# Reading the interface between a minibinder and a cucurbit S-protein homolog

The starting design is a 64-residue minibinder that lays one of its strands alongside a strand of its target, an S-protein homolog from Cucurbitaceae. All structures and binding effects described here are computed predictions, and none is measured.

Target sequence: MESVNPLCFILLLGLGSNMLMKPCFAQPTESKVQLPFSRWQVTIYNHMIDSTLMVHCKSKDNDLGRHEIKQGDNYFLKFKENIWQTTQFWCHFSSKYGQVTGDVFWPEEGSRLSDECNDHNCVWSAQDGGIFLLRGSINSYQLAYPWKK

Starting design: MASFFDDDFESEEEEAAFLAFLKEMEAKGEPVRLNLDNGIYVASGSIYRRIRREFRRRYRARRA

Modelled complex:
Amino acid sequence: MESVNPLCFILLLGLGSNMLMKPCFAQPTESKVQLPFSRWQVTIYNHMIDSTLMVHCKSKDNDLGRHEIKQGDNYFLKFKENIWQTTQFWCHFSSKYGQVTGDVFWPEEGSRLSDECNDHNCVWSAQDGGIFLLRGSINSYQLAYPWKK
Amino acid sequence: MASFFDDDFESEEEEAAFLAFLKEMEAKGEPVRLNLDNGIYVASGSIYRRIRREFRRRYRARRA
């Protein structure tokens, strides 16, 4: 049987299993400034060869502002898990190749974006052809939003 | 990956100090946005890494 906490197993190699357990004896994880450990992130890379990426993201209740992202840099947003099931984020993107608006995070009611996000990090990439989603299930970028002139 | 903040701080006190530092940077006009009541914040990766590096340098110096 696999232990839910490997520290208990490791601490007690063989028959000398004392529960000393760091996992069993870990102090409470409750912290006033610490959000739940299941926080989500959306990351958007600028992988274009020779263009700055303008990104302006919003949700229903938040305007996250306009940001210009240099080639090779990224933009990210982090948010609590307790809002990930009810919150949609969408972004307007602009570059020398054109512009496009598209969702970068959405609730699980339709498309299962979370299946493509490794470790609660949904990764997008602005490339010369448009905005790509890194599909974590197949470890490959897939075009989601082509640039429009 | 687990909580992004927990793995990078030596203590809960340090994490609280960093969040206060981020709020101060937003108030000074750095391109970061915070809504701590909703747990939302954004930045460019390079700006965030610079701010975090500066915070950790200052925080560790105060403890010397």

Binder G39, Y41, A43 and G45 form backbone hydrogen bonds with target K80, K78, F76 and N74, respectively. Around this pairing, binder Y41, A43 and Y48 cover target F76, while binder V42 rests against target L64, Y75 and L77. Binder R33, N35 and S46 hydrogen-bond to target D63, N62 and D73, respectively. In the binder's N-terminal loop, F4 lies against target K78, and F5 against target R39.

## Trial 1

Q: What does R33T do in the binder's first strand?

A: Predicted affinity stays about the same, and the starting design remains the current lead. Arginine hydrogen-bonds to the backbone of target D63 and leans on L64, whereas the shorter threonine only grazes L64. The binder shifts and its S3 gains a backbone hydrogen bond to target R39, which may compensate.

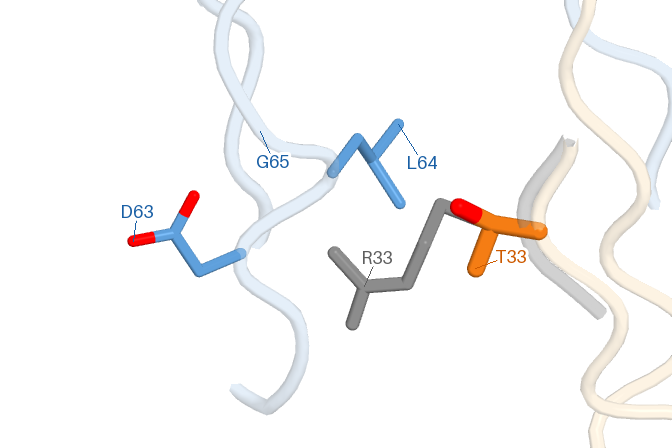
R33T beside target D63, L64 and G65, with the old side chain gray, the new one orange and target residues blue. Dashes in these pictures mark polar contacts in a single prediction; some don't hold up in repeat predictions, and the text doesn't count them.

## Trial 2

Q: How does S44K, in the second strand, fare?

A: It performs much like the current lead in silico and is not kept. Serine makes only glancing contact, while lysine reaches target I69 and hydrogen-bonds to the backbone of E68. The cost of ordering a flexible side chain may cancel the benefit.

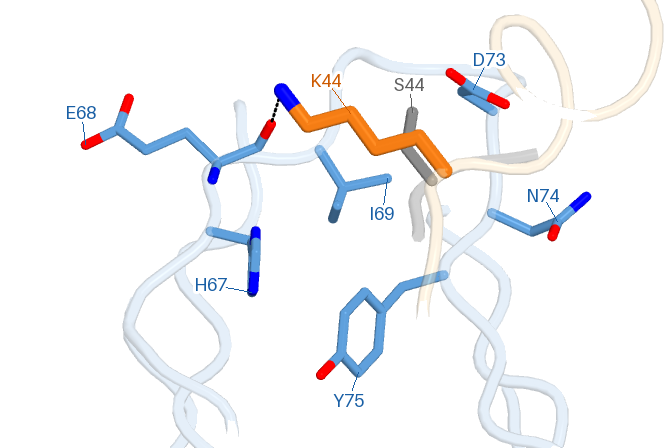
S44K with target H67, E68, I69, D73, N74 and Y75.

## Trial 3

Q: What follows from E12V in the first helix?

A: The modelled interaction is essentially unchanged, so E12 stays. Neither side chain holds a steady contact with the target. A salt bridge appears between binder D6 and target K78, without evident benefit.

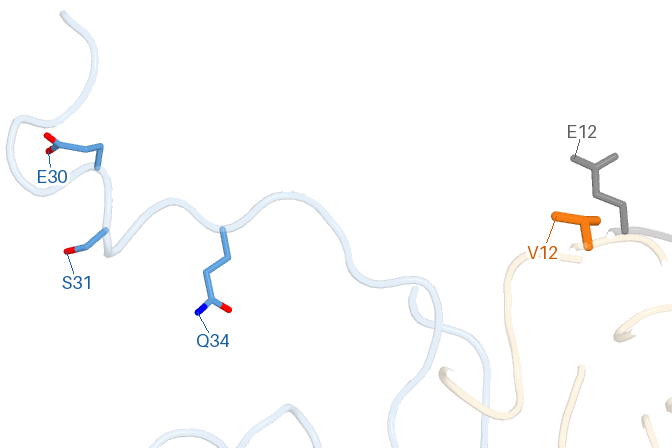
E12V with target E30, S31 and Q34.

## Trial 4

Q: What happens when R33Y puts an aromatic ring on the first strand?

A: Predicted affinity increases, and this design becomes the current lead. Tyrosine gives up arginine's bond to the target D63 backbone but keeps contact with L64, and it both lies against and hydrogen-bonds to target N62. Binder V42 also gains contact with target H67. A rigid ring with a polar tip plausibly suits this target loop, where a leucine sits near an amide.

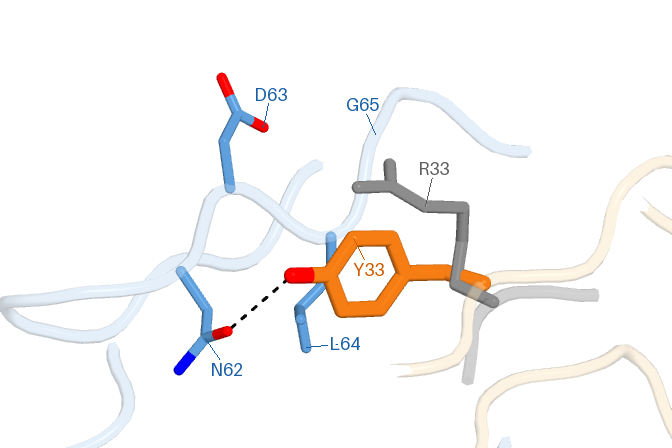
R33Y beside target N62, D63, L64 and G65.

## Trial 5

Q: How does Y33K, which restores a positive charge, compare?

A: It underperforms in silico, and Y33 is retained. Lysine loses the ring's contacts with target N62 and merely brushes D63 and L64, while binder V42 loses target H67. A nearby acidic residue apparently is not enough to hold this flexible chain in place.

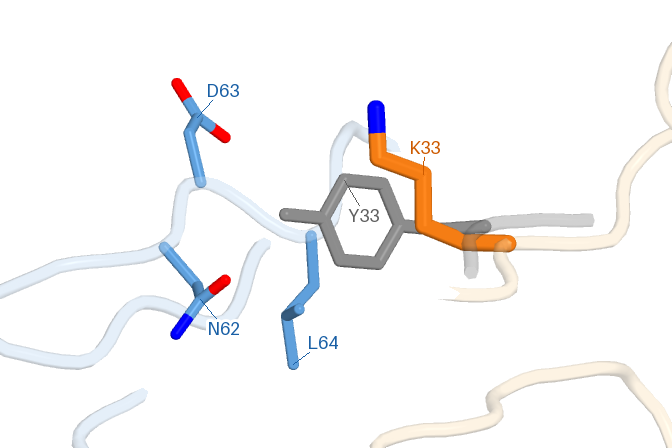
Y33K beside target N62, D63 and L64.

## Trial 6

Q: What about Y33L, a purely hydrophobic replacement?

A: The modelled interaction gets weaker, so tyrosine stays. Leucine still meets target L64 but no longer engages N62. Elsewhere, binder Y41 loses its packing with target F76, and binder V42 with target H67. The variants at this position suggest that tyrosine's advantage lies in reaching N62 and L64 together.

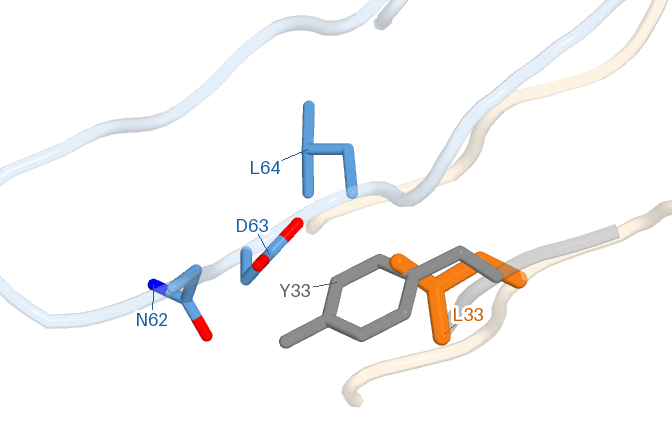
Y33L beside target N62, D63 and L64.

## Trial 7

Q: What is the effect of F5L in the N-terminal loop?

A: Predicted affinity holds level, and the change is set aside. In the current lead, F5 makes a backbone hydrogen bond to target K78, which leucine preserves, so the ring seems dispensable. Gains elsewhere, including a salt bridge from binder D6 to target R39, bring no clear advantage.

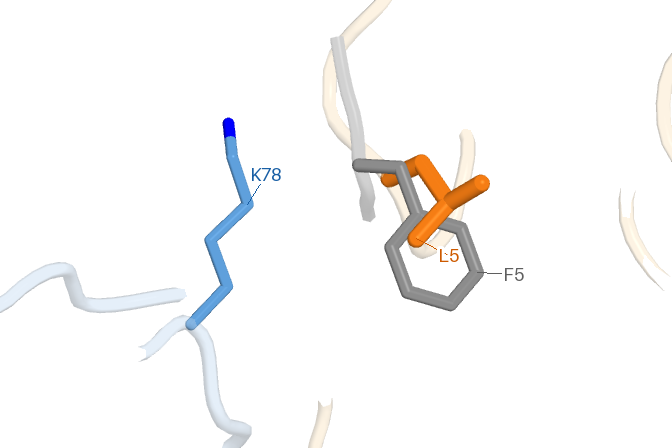
F5L with target K78.

## Trial 8

Q: N38Q lengthens an amide just before the second strand. What results?

A: The result is a predicted gain, and Q38 joins the current lead. Asparagine only skims target N62, F79, K80 and I83, whereas glutamine hydrogen-bonds to N62, probably because the extra methylene supplies the reach. Binder Y41 also gains packing and a hydrogen bond with target K78, which may contribute.

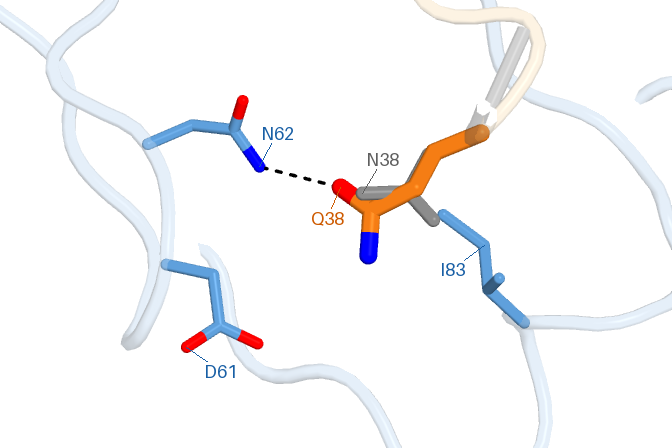
N38Q with target D61, N62 and I83.

## Trial 9

Q: What does A2S/R49K do, at the N-terminus and in the second helix?

A: The pair makes no appreciable difference in silico, and neither change is kept. Binder A2 has faint contact with target S38 and R39, as binder R49 does with target D73. Neither replacement makes steady contact, and binder Y41 loses a hydrogen bond to target K78. These contacts seem to matter little here, though the changes are not tested separately.

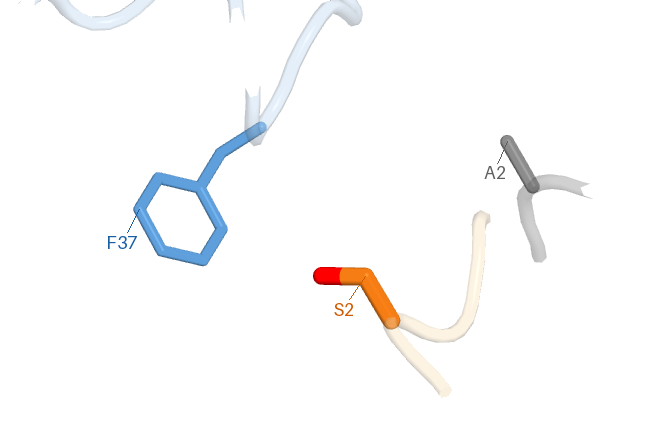
A2S near target F37, with the old binder superimposed on the new pose.

## Trial 10

Q: How does Y41F/V42A, trimming neighbouring side chains on the second strand, fare?

A: It outperforms the current lead in silico, and both changes carry forward. F41 keeps the packing with target F76 and the backbone pairing with K78, but loses tyrosine's other contacts with K78. A42 still meets target L64, Y75 and L77, though not H67. Binder A43 also loses packing with target F76, and binder G45 a backbone hydrogen bond to target N74. These losses do not explain the improvement, and neither change can be credited alone.

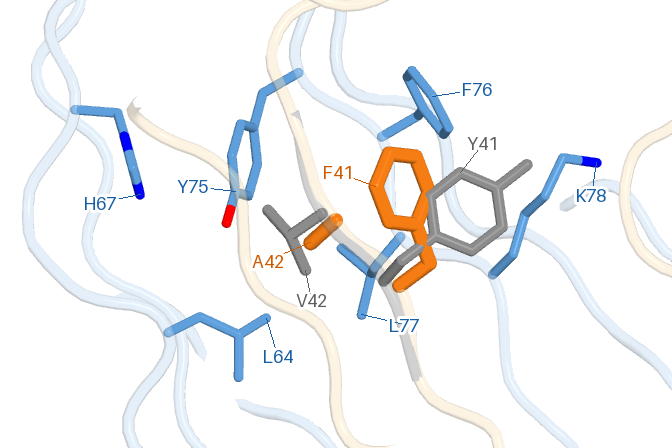
Y41F/V42A with target L64, H67, Y75, F76, L77 and K78.

## Trial 11

Q: What comes of D7E in the N-terminal loop?

A: This change is expected to enhance affinity and enters the current lead. Neither acid contacts the target steadily, but binder D6 gains a salt bridge with target R39, and binder A43 settles back against target F76. The effect is probably indirect, perhaps through the loop's conformation.

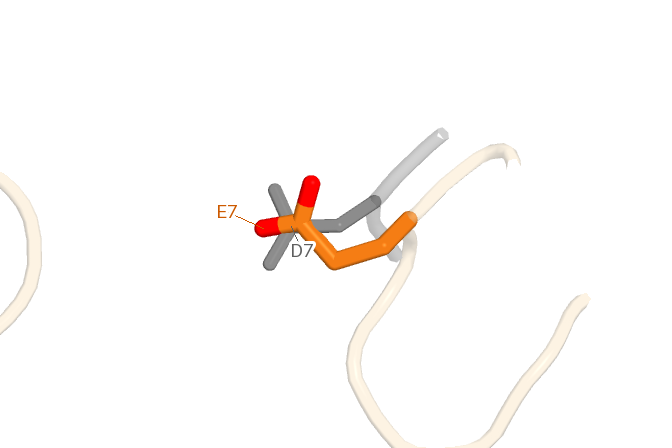
D7E, with no target residue close enough to be drawn.

## Trial 12

Q: What does D6A do next door?

A: Predicted affinity decreases, so D6 stays. Aspartate forms salt bridges with target R39 and K78, whereas alanine scarcely reaches R39. The likely cause is the loss of a negative charge facing this basic patch.

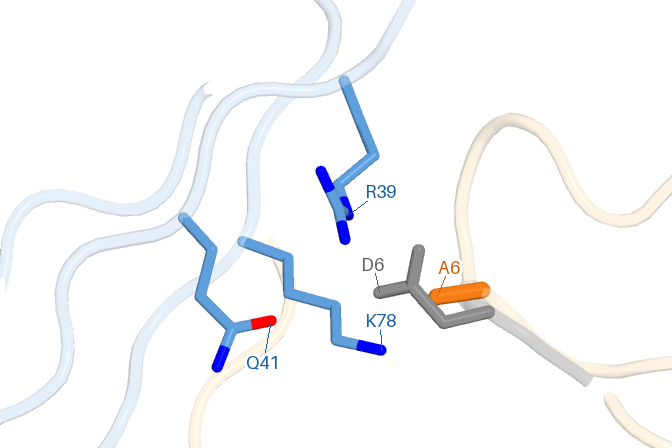
D6A with target R39, Q41 and K78.

## Trial 13

Q: How does the design respond to R58Q in the second helix?

A: Computed binding is about the same, and the current lead stands. Neither arginine nor glutamine has a lasting target contact, consistent with a position outside the interface.

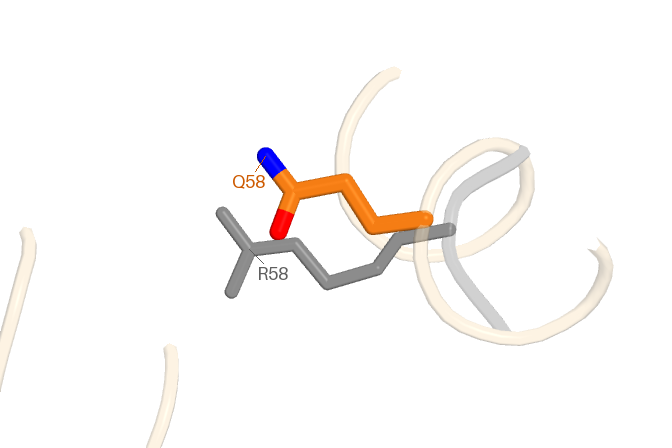
R58Q, with no target residue near enough to show.

## Trial 14

Q: F4Q swaps a ring for an amide in the N-terminal loop. What happens?

A: The swap brings a predicted loss and is discarded. In the current lead, F4 nestles against target R39, K78, F79 and K80 and makes a backbone hydrogen bond to S38. Glutamine only grazes target Q41, K78 and N121. The binder shifts, and its D6 loses the salt bridges to target R39 and K78, suggesting that the ring anchors the loop.

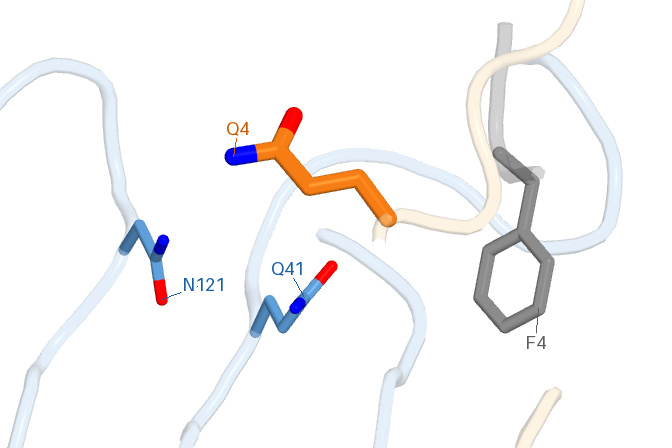
F4Q near target Q41 and N121, with the old binder superimposed on the new pose.

## Trial 15

Q: What happens when G39L adds a side chain to the second strand?

A: It is expected to reduce affinity, so glycine remains. Leucine keeps the backbone pairing with target K80 and adds packing against it, while binder I40 gains contact with target N62. However, binder F4 loses target K80, and the salt bridges from binder D6 to target R39 and binder R49 to target D73 disappear. Leucine may crowd the space that F4 uses.

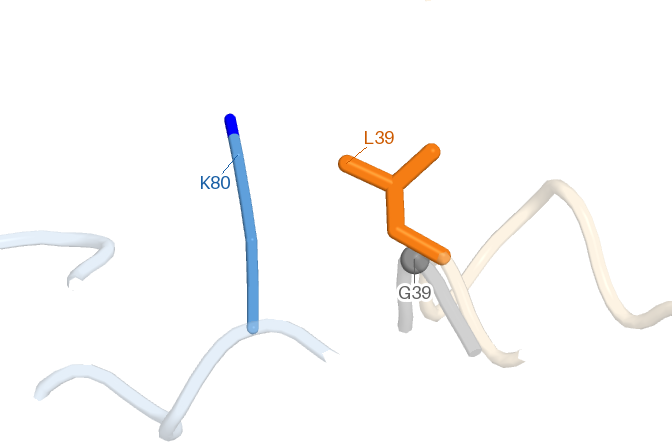
G39L with target K80.

## Trial 16

Q: How does F4Y, adding a hydroxyl to the ring, compare?

A: It roughly matches the current lead in silico and is not adopted. Tyrosine still lies against target R39, K78 and F79, trading the contacts with S38 and K80 for a hydrogen bond to the K78 backbone. Taken with F4Q, this suggests that the aromatic ring is the useful feature.

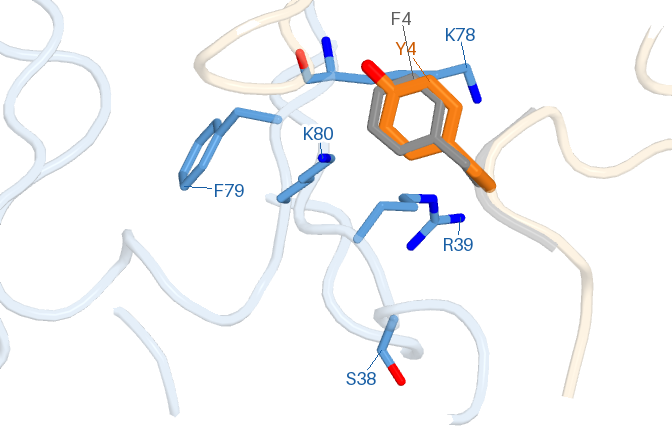
F4Y with target S38, R39, K78, F79 and K80.

## Trial 17

Q: What does R49V do in the second helix?

A: Predicted affinity hardly moves, and R49 stays. Arginine forms a salt bridge with target D73 in the current lead, while valine makes no steady contact. The bridge appears to add little, as is common when water competes for charged groups.

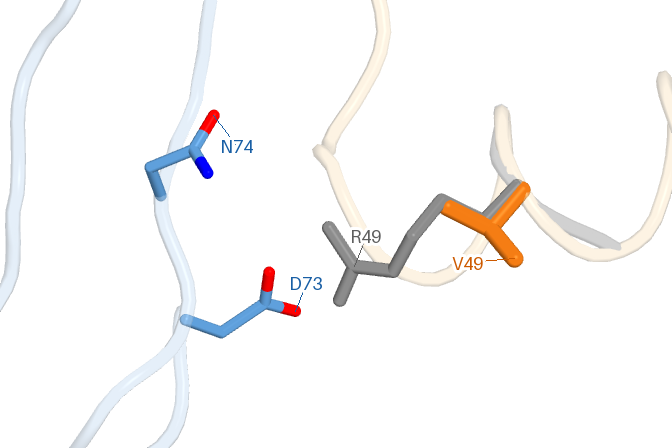
R49V with target D73 and N74.

## Trial 18

Q: What follows when R49E reverses the charge?

A: The modelled interaction gets weaker, and the change is dropped. Glutamate loses the bridge to target D73, but so does valine without penalty, so repulsion from D73 is a likelier cause. Binder D6 also loses its bridge to target R39, while binder I40 gains contact with target N62.

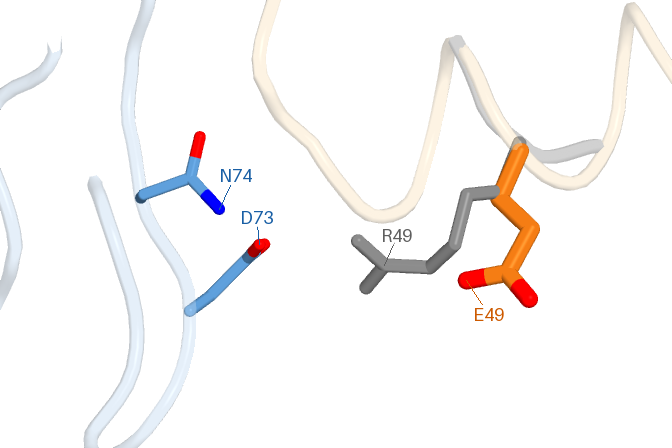
R49E with target D73 and N74.

## The resulting design and what the target favors

The best design comes from trial 11 and carries D7E/R33Y/N38Q/Y41F/V42A. It far outperforms the starting design in silico, and its interface is predicted with confidence.

Final design: MASFFDEDFESEEEEAAFLAFLKEMEAKGEPVYLNLDQGIFAASGSIYRRIRREFRRRYRARRA

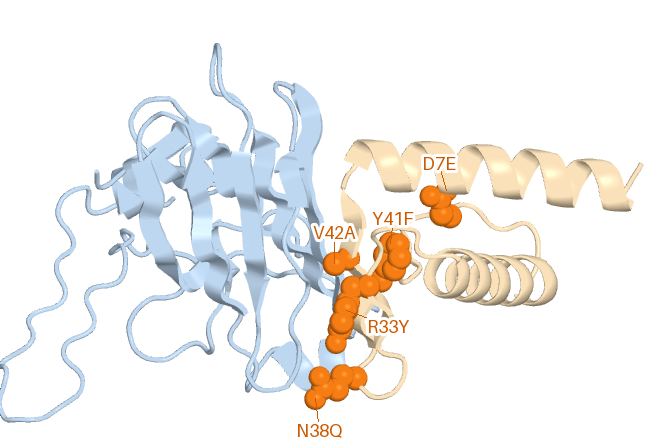
The final complex, with the target pale blue, the binder pale orange and side chains that differ from the start shown as orange spheres.

The predictions favor a binder whose backbone at positions 39, 41, 43 and 45 pairs with the target strand from N74 to K80, with binder F41, A43 and Y48 covering target F76. Phenylalanine at 41 and alanine at 42 are favored as a pair. Facing target N62 and L64, the preferred residue at binder position 33 is tyrosine, joined by a glutamine at 38 long enough to reach N62.

At the basic patch around target R39 and K78, the predictions favor an aromatic ring at binder position 4 and an acid at 6, with glutamate at 7 apparently helping indirectly. They disfavor glutamine at 4, alanine at 6, lysine or leucine in place of Y33, leucine's bulk in place of G39, and a negative charge at 49 opposite target D73.